The target is a DUF952 domain-containing protein, and the binder is an antibody Fv. The site spans helical turns, strands and the loops around them. All structures and binding outcomes here are computed, not measured.

Target sequence: MSRATTAFKVLTADQMAALEDDEFEGAPVDIADGYIHLSTAEQLTETVDKHFAEQSDLWVAAVDLEALGERVKWEEARGGQLFAHIYGVLPLCVVTAYGALKRDEDGSVRLPVAG

Starting Fv: VH: EVQLVQSGAEVKKPGESLKISCKGSGYDFEYAVLGWVRQMPGKGLEWMGIIAIYTSLKRYSPSFQGQVTISADKSITTAYLQWSSLKASDTAMYYCARNGASPQDEGMHWGQGTLVTVSS VL: DIVMTQTPLSSPVTLGQPASISCRSSQSLLNELGYTALYWLQQRPGQPPRLLIYEVSNRDSGVPDRFSGSGAGTDFTLKISRVEAEDVGVYYCMQTVEAPYTFGGGTKVEIK

Structure prediction before any mutation:
């Protein structure tokens, strides 16, 4: 199975500010589980719809998984779907793009792009 | 099999320092999140803080921030809880606890406890 | 901080009869991944805590099926369908949705 080389992190404004300062240590669930949870492009809209629907001022960061190397593990989660997990820190230098969460006309979460 | 083995009981005087340990075994300790929990005599459980072993990132409960130091040495699969100056009110049972080391291991494992008695 | 409130504080029960323990949180325990980070622990006299139930309703390995967990959001229940002598102890709910992680005050189950 071919693996994605980019995955995405949904962040609150405070978390994004911490990431920009290279001080992001994880969302609450990442801290509790001991690894940083990411979504693929295909998983991202469901993640936001299901788990962040009541929140505003959200951000999305694109993460270069190849730059992280062996610290990325693809693991089955609840429901059997594979998710990318970072066993380690998420440094700003592997973030290729980030921006305020926006949606396309079909309701899907727009992927952040550089520029 | 996951096991957490804590250092033995301690009897100390106020003002003394103390470092107690929690040694993990079974498999990948370095990916664990390990926490410390206090139980004062006859009381419930109080979360003190956690350390993610791989990153050494720590979180303390506000009630314990600045009162204790949590640390780990992954080369010997051991976490520590340390006081620089003990108080009589630190008399309690102290447990280490480990969340699972992977998404497929969602369990929780507890050490046997270390009784700390602080008295004149 | 998420406050966890357990009732009752004490649950004396006749052997073979059911016991039910309530845990209420001050806010939802549903996390960013869509699971509810609510755990039930058993502490038998003189022993360390032991995990019974993870994520509301999943029994840990080796936990008898007379233990069951249920609930959602802020209201959770641990049930023991038929209390046995070995079930004597204090039961705690615990959340790990966000630090500081917090426990309920405990419920003592005892045989009357």
């Amino acid at each position: 199975m071919s693996r994605a080389t980019t995955a995405f992190k949904v962040l609150t404004a405070d978390q994004m500010a911490a990431l920009e300062d290279d001080e992001f240590e994880g969302a609450p669930v990442d801290i509790a589980d001991g690894y940083i949870h990411l979504s693929t492009a295909e998983q991202l809209t469901e993640t936001v719809d299901k788990h962040f629907a009541e929140q505003s001022d959200l951000w999305v960061a694109a993460v270069d998984l190849e730059a992280l190397g062996e610290r990325v593990k693809w693991e089955e989660a609840r429901g059997g779907q594979l998710f990318a997990h970072i066993y380690g820190v998420l440094p700003l230098c592997v973030v290729t793009a980030y921006g305020a969460l926006k949606r396309d006309e079909d309701g899907s979460v727009r992927l952040p792009v550089a520029g | 099999e996951v096991q957490l083995v804590q250092s033995g009981a301690e009897v100390k005087k106020p003002g003394e320092s103390l470092k107690i340990s929690c040694k993990g075994s079974g498999y990948d300790f370095e990916y664990a999140v390990l926490g410390w929990v206090r139980q004062m005599p006859g009381k419930g459980l109080e979360w003190m803080g956690i350390i993610a072993i791989y990153t050494s990132l720590k979180r303390y409960s506000p009630s314990f921030q600045g009162q204790v130091t949590i640390s780990a040495d992954k080369s010997i699969t051991t976490a520590y809880l340390q006081w620089s100056s003990l108080k009589a009110s630190d008399t309690a049972m102290y447990y280490c606890a480990r969340n699972g080391a992977s998404p497929q291991d969602e369990g929780m494992h507890w050490g046997q406890g270390t009784l700390v008695t602080v008295s004149s | 901080d998420i406050v966890m409130t357990q009732t009752p504080l004490s649950s004396p029960v006749t052997l073979g009869q059911p016991a039910s323990i309530s845990c209420r949180s001050s806010q939802s325990l549903l996390n960013e991944l869509g699971y509810t980070a609510l755990y039930w622990l058993q502490q038998r006299p003189g022993q360390p805590p032991r995990l019974l139930i993870y994520e509301v309703s999943n029994r840990d390995s080796g936990v008898p099926d007379r233990f069951s967990g249920s609930g959602a959001g802020t209201d959770f229940t641990l049930k023991i369908s038929r209390v046995e002598a070995e079930d004597v102890g204090v039961y705690y709910c615990m959340q790990t949705v966000e630090a500081p992680y917090t426990f309920g005050g405990g419920t003592k189950v005892e045989i009357k």

H: and L: mark the binder's heavy and light chains, each numbered sequentially; unprefixed residues are the target's. At the start, CDR-L1 sits against V29, H37 and H51, while CDR-H1 and CDR-H2 reach Y87–V89 and E25. CDR-H3 lies along E75–R78.

## Step 1: L:N31G

In the presence of L:N31G, predicted binding is sharply diminished. The CDR-L1 asparagine rests against V29, whereas the glycine variant cannot be placed reliably on the target. Glycine removes that side chain and may also make the loop too flexible. The starting design remains the current lead.

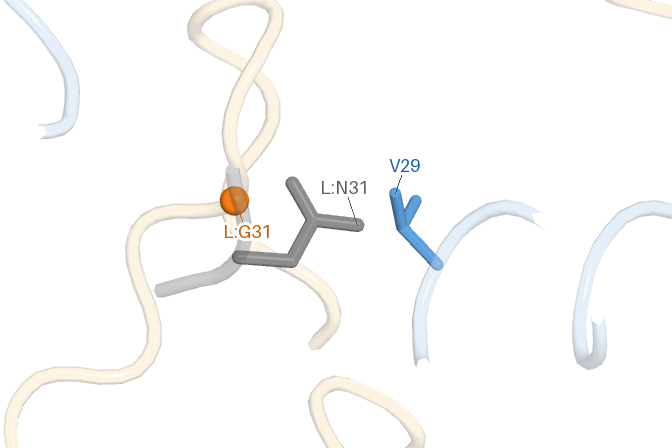
L:N31G beside V29, with the old side chain in gray, the new residue in orange and target residues in blue. Throughout, dashed lines are the polar contacts of just the one model drawn; only those that persist from model to model count as bonds in the text.

## Step 2: L:Y101W

For L:Y101W, the computed verdict is neutral for binding. Either aromatic ring at this CDR-L3 position leans on A32, so the larger indole seems to add nothing useful. The current lead keeps tyrosine.

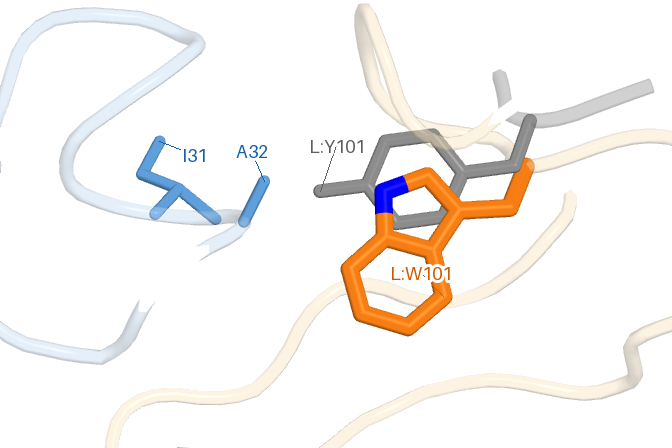
L:Y101W with target residues I31 and A32.

## Step 3: H:Y54V/H:L57I

In this model, H:Y54V/H:L57I appears to leave the Fv better at binding the target. Within CDR-H2, valine gives up the tyrosine's contacts with Y87 and G88, while isoleucine meets E25 as leucine does. The backbone hydrogen bond from L:G34 to H51 also disappears. These contacts do not explain the gain, and neither mutation is tested alone. Both carry forward in the current lead.

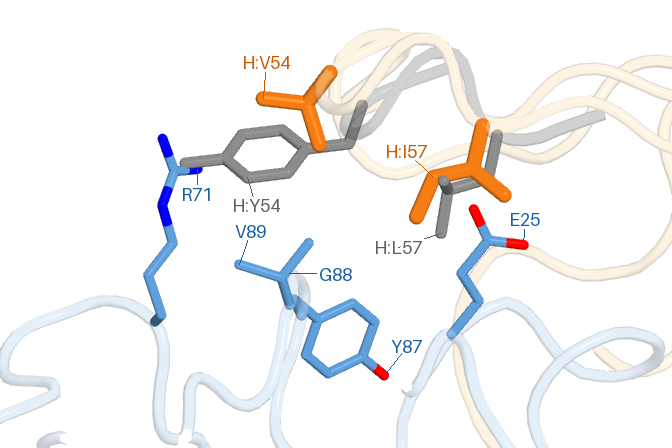
H:Y54V/H:L57I with E25, Y87, G88 and V89.

## Step 4: L:E32R

Judged against the current lead, the L:E32R variant's predicted hold on the target is much looser. The CDR-L1 glutamate lies against V29 and F52; with arginine, no dependable binding arrangement emerges. A long, positive side chain may be unwelcome near K50. The mutation is dropped.

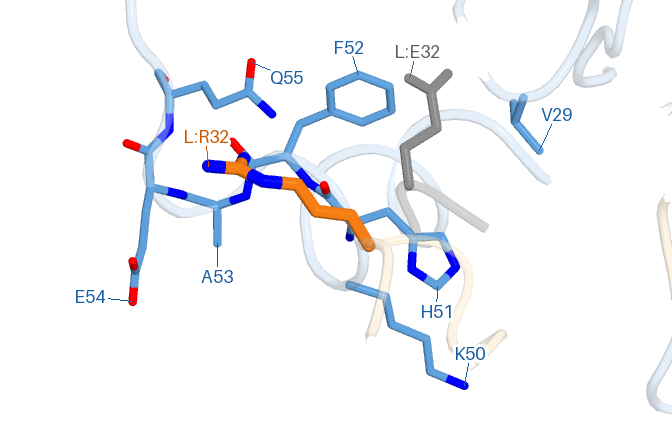
L:E32R laid onto the current lead's pose, near V29, K50 and F52.

## Step 5: H:Y31G/L:G34E

The H:Y31G/L:G34E variant is predicted to bind far less strongly than the current lead. Before mutation, H:Y31 in CDR-H1 contacts K73 and Y87, and L:G34 in CDR-L1 grazes H51. Afterwards, the Fv's placement is uncertain. Lost aromatic packing, a strained light-chain loop or both could be responsible. Neither mutation is kept.

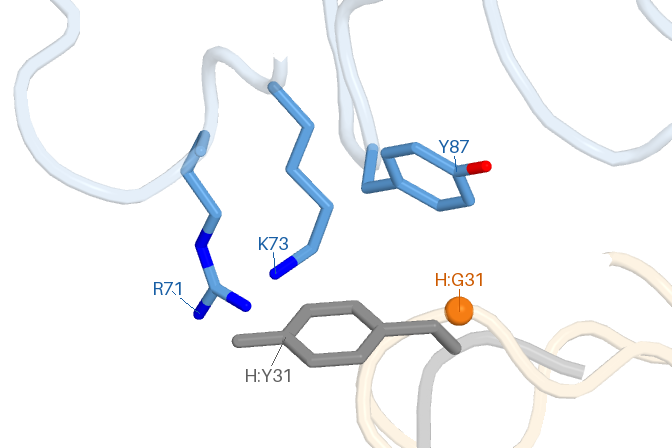
H:Y31G laid onto the current lead's pose, with R71, K73 and Y87.

## Step 6: H:A52Y/L:L33E

With H:A52Y/L:L33E, modelled affinity falls steeply. H:A52 in CDR-H2 has no consistent target partner, while L:L33 in CDR-L1 nestles against V29 and H37. The variant yields no trustworthy complex. Burying a charge in leucine's place could be costly, and tyrosine could be too bulky, but the effects cannot be separated. The current lead stands.

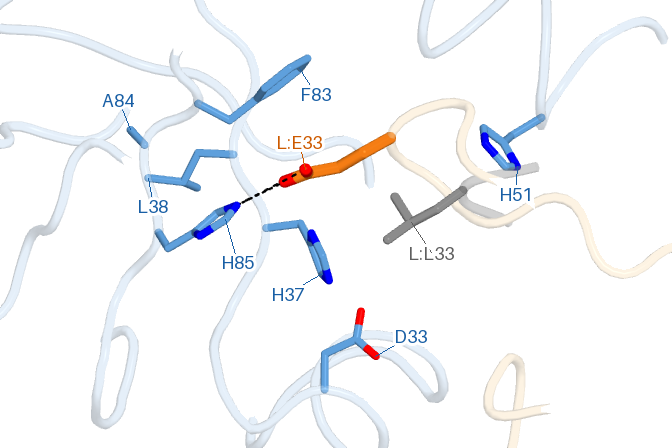
L:L33E among D33, H37, H51 and H85.

## Step 7: H:E106T/L:E32M

In the presence of H:E106T/L:E32M, predicted binding appears unaffected. Threonine removes the CDR-H3 salt bridge to R78, and methionine retains F52 but lets go of V29. Unless the effects cancel, neither negative charge seems essential, perhaps partly because L:E55 also pairs with R78. Neither mutation is adopted.

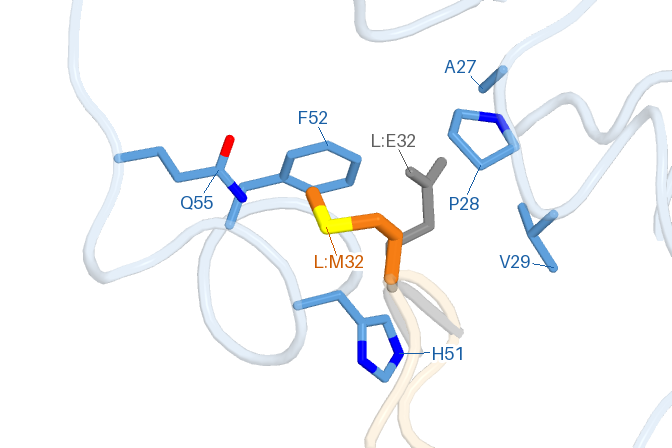
L:E32M with V29, H51 and F52.

## Step 8: H:A52L

For H:A52L, the computed verdict is strongly stabilizing for binding. Where alanine makes no lasting contact, leucine reaches the target's I31 and G34, plausibly filling a gap with nonpolar surface. Across the interface, L:N31 regains V29 and L:G34 recovers its backbone hydrogen bond to H51, suggesting that the whole Fv seats better. This variant becomes the current lead.

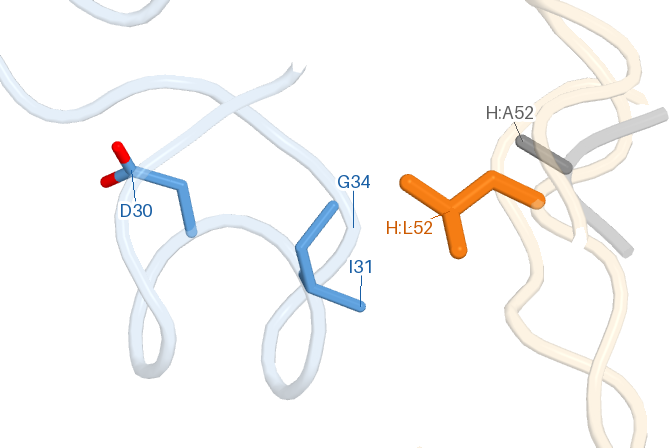
H:A52L with the target's D30, I31 and G34.

## Step 9: H:I50L/H:E106D

In this model, H:I50L/H:E106D leaves the Fv no better or worse at binding. Leucine in CDR-H2 turns a glancing touch on I31 into fuller packing, while the shorter aspartate loses an already marginal contact with R78. These small shifts may be unimportant or may offset each other. The current lead is unchanged.

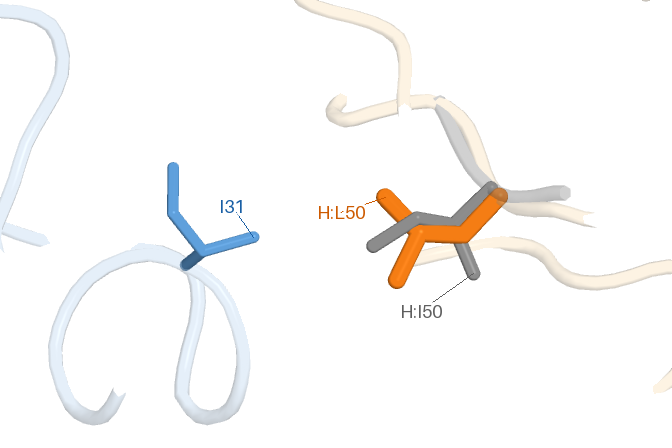
H:I50L beside the target's I31.

## Step 10: H:T55N/H:A101I

Against the current lead, the H:T55N/H:A101I variant's predicted hold is looser. Threonine in CDR-H2 covers G88 and V89, but asparagine keeps only V89. In CDR-H3, H:I101 makes a backbone hydrogen bond to Y87, which alanine only brushes. Meanwhile, L:N31 leaves V29 and L:G34 loses its bond to H51. The losses apparently outweigh the new bond, and the pair is dropped.

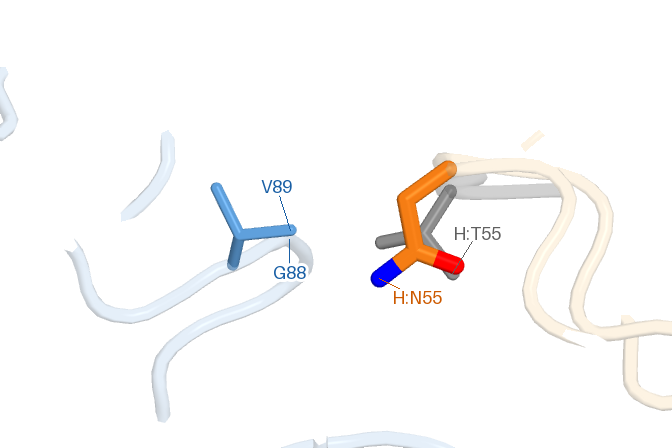
H:T55N with G88 and V89.

## Step 11: H:R59T/L:G34R

The H:R59T/L:G34R variant is expected to bind much less strongly than the current lead. Threonine forfeits the CDR-H2 salt bridge to E25 and most of the contact with I31. The new L:R34 lies along K50 and H51 and hydrogen-bonds to the K50 backbone. Backbone bonding to H51 shifts from L:L33 and L:G34 to L:E32, while H:L52 loses I31 and L:N31 loses V29. Either mutation could be unseating the Fv, and neither is kept.

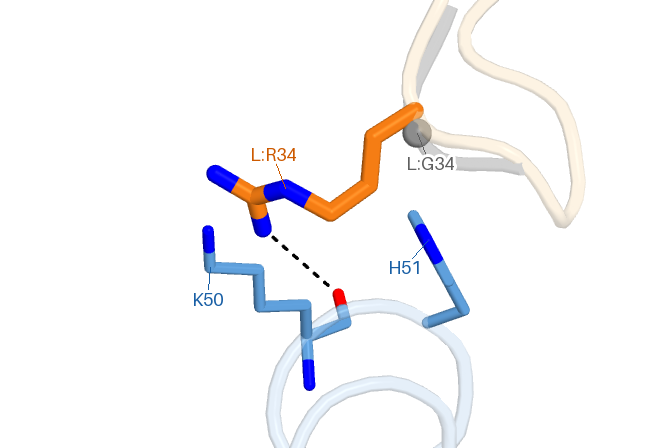
L:G34R with K50 and H51.

## Step 12: H:Y31K/H:L52I

With H:Y31K/H:L52I, modelled affinity rises. Lysine preserves the tyrosine's contact with Y87 and trades packing against K73 for a salt bridge to E75. Isoleucine meets I31 and G34 just as leucine does, although L:N31 slips off V29. The new charge pair is a plausible contributor, but this step does not isolate it. Both mutations enter the current lead.

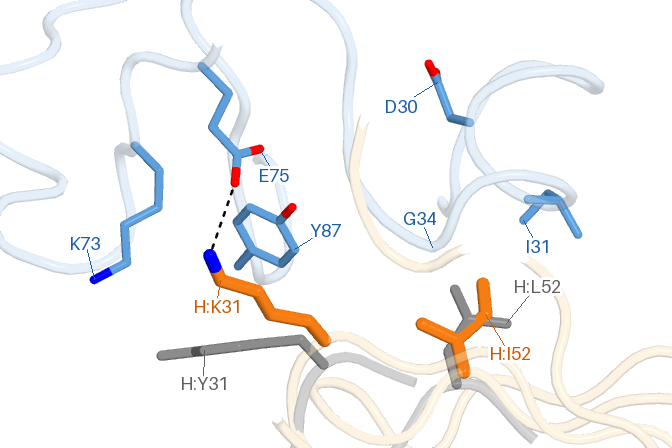
H:Y31K/H:L52I with the target's I31, G34, E75 and Y87.

## Step 13: L:L33T

In the presence of L:L33T, predicted binding appears essentially unchanged. Threonine still touches V29 and H37 but lacks the backbone hydrogen bond to H51. Added packing of H:Q104 against E76 and L:N31 against V29 may compensate. The current lead retains leucine.

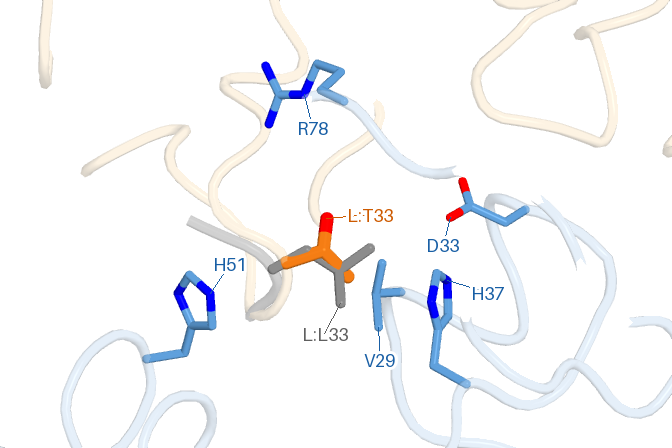
L:L33T with V29, H37 and H51.

## Step 14: H:K31L

For H:K31L, the computed verdict is neutral for binding. Leucine loses the E75 salt bridge, keeps Y87 and picks up K73. Nonpolar packing can apparently substitute for the charge pair, which cautions against crediting step 12 to that bridge alone. Lysine stays.

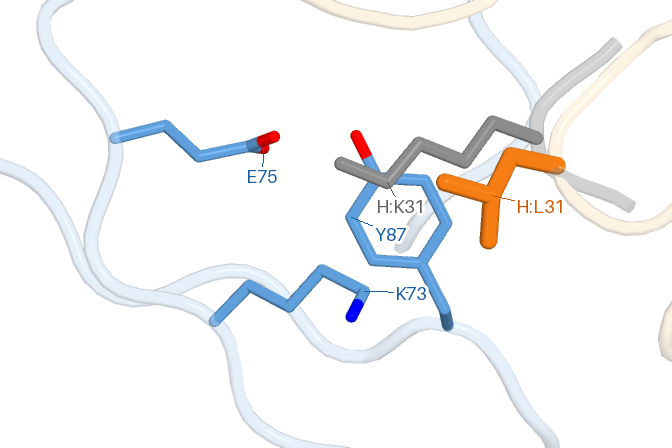
H:K31L with K73, E75 and Y87.

## The resulting design

The best design overall is the step 12 variant, which differs from the start by H:Y31K/H:A52I/H:Y54V/H:L57I. It is predicted to bind far better than the start, with a confidently modelled interface.

Final Fv: VH: EVQLVQSGAEVKKPGESLKISCKGSGYDFEKAVLGWVRQMPGKGLEWMGIIIIVTSIKRYSPSFQGQVTISADKSITTAYLQWSSLKASDTAMYYCARNGASPQDEGMHWGQGTLVTVSS VL: DIVMTQTPLSSPVTLGQPASISCRSSQSLLNELGYTALYWLQQRPGQPPRLLIYEVSNRDSGVPDRFSGSGAGTDFTLKISRVEAEDVGVYYCMQTVEAPYTFGGGTKVEIK

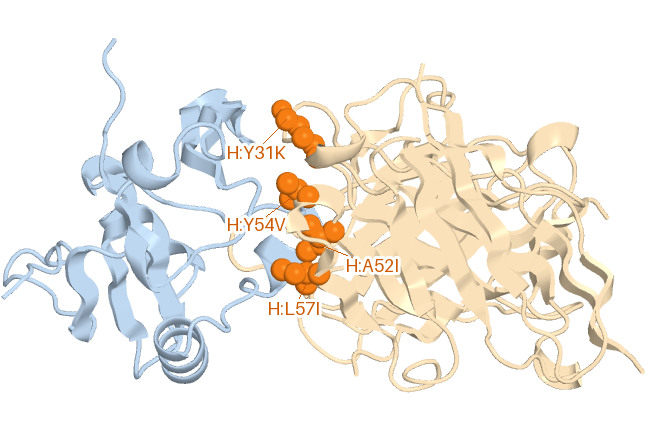
The whole final complex, with the target in pale blue, the binder in pale orange and side chains that differ from the start as orange spheres.

## What this target wants

The predictions most clearly favor a medium-sized aliphatic side chain, leucine or isoleucine, at H:52 against the target's I31 and G34. Nearby, they favor H:V54 and H:I57 as a pair. The best design also keeps H:T55 against G88 and V89, and H:R59 paired with E25, though each is mutated only in combination. At H:31, lysine and leucine serve about equally, both reaching Y87. H:P103, H:Q104, L:Y35 and L:E55 engage the E75–R78 stretch but are untested.

On the light chain, the predictions favor preserving CDR-L1: asparagine at L:31, leucine or threonine at L:33 against V29 and H37, and glycine at L:34 with its backbone bonded to H51. Tyrosine or tryptophan suits L:101, and H:106 seems tolerant of change.

The clearest things to avoid are glycine at L:31 and arginine at L:32. Charged replacements at L:33 or L:34, glycine at H:31, tyrosine at H:52 and threonine at H:59 all accompany large predicted losses, and H:T55N/H:A101I a smaller one, although their individual shares remain unresolved.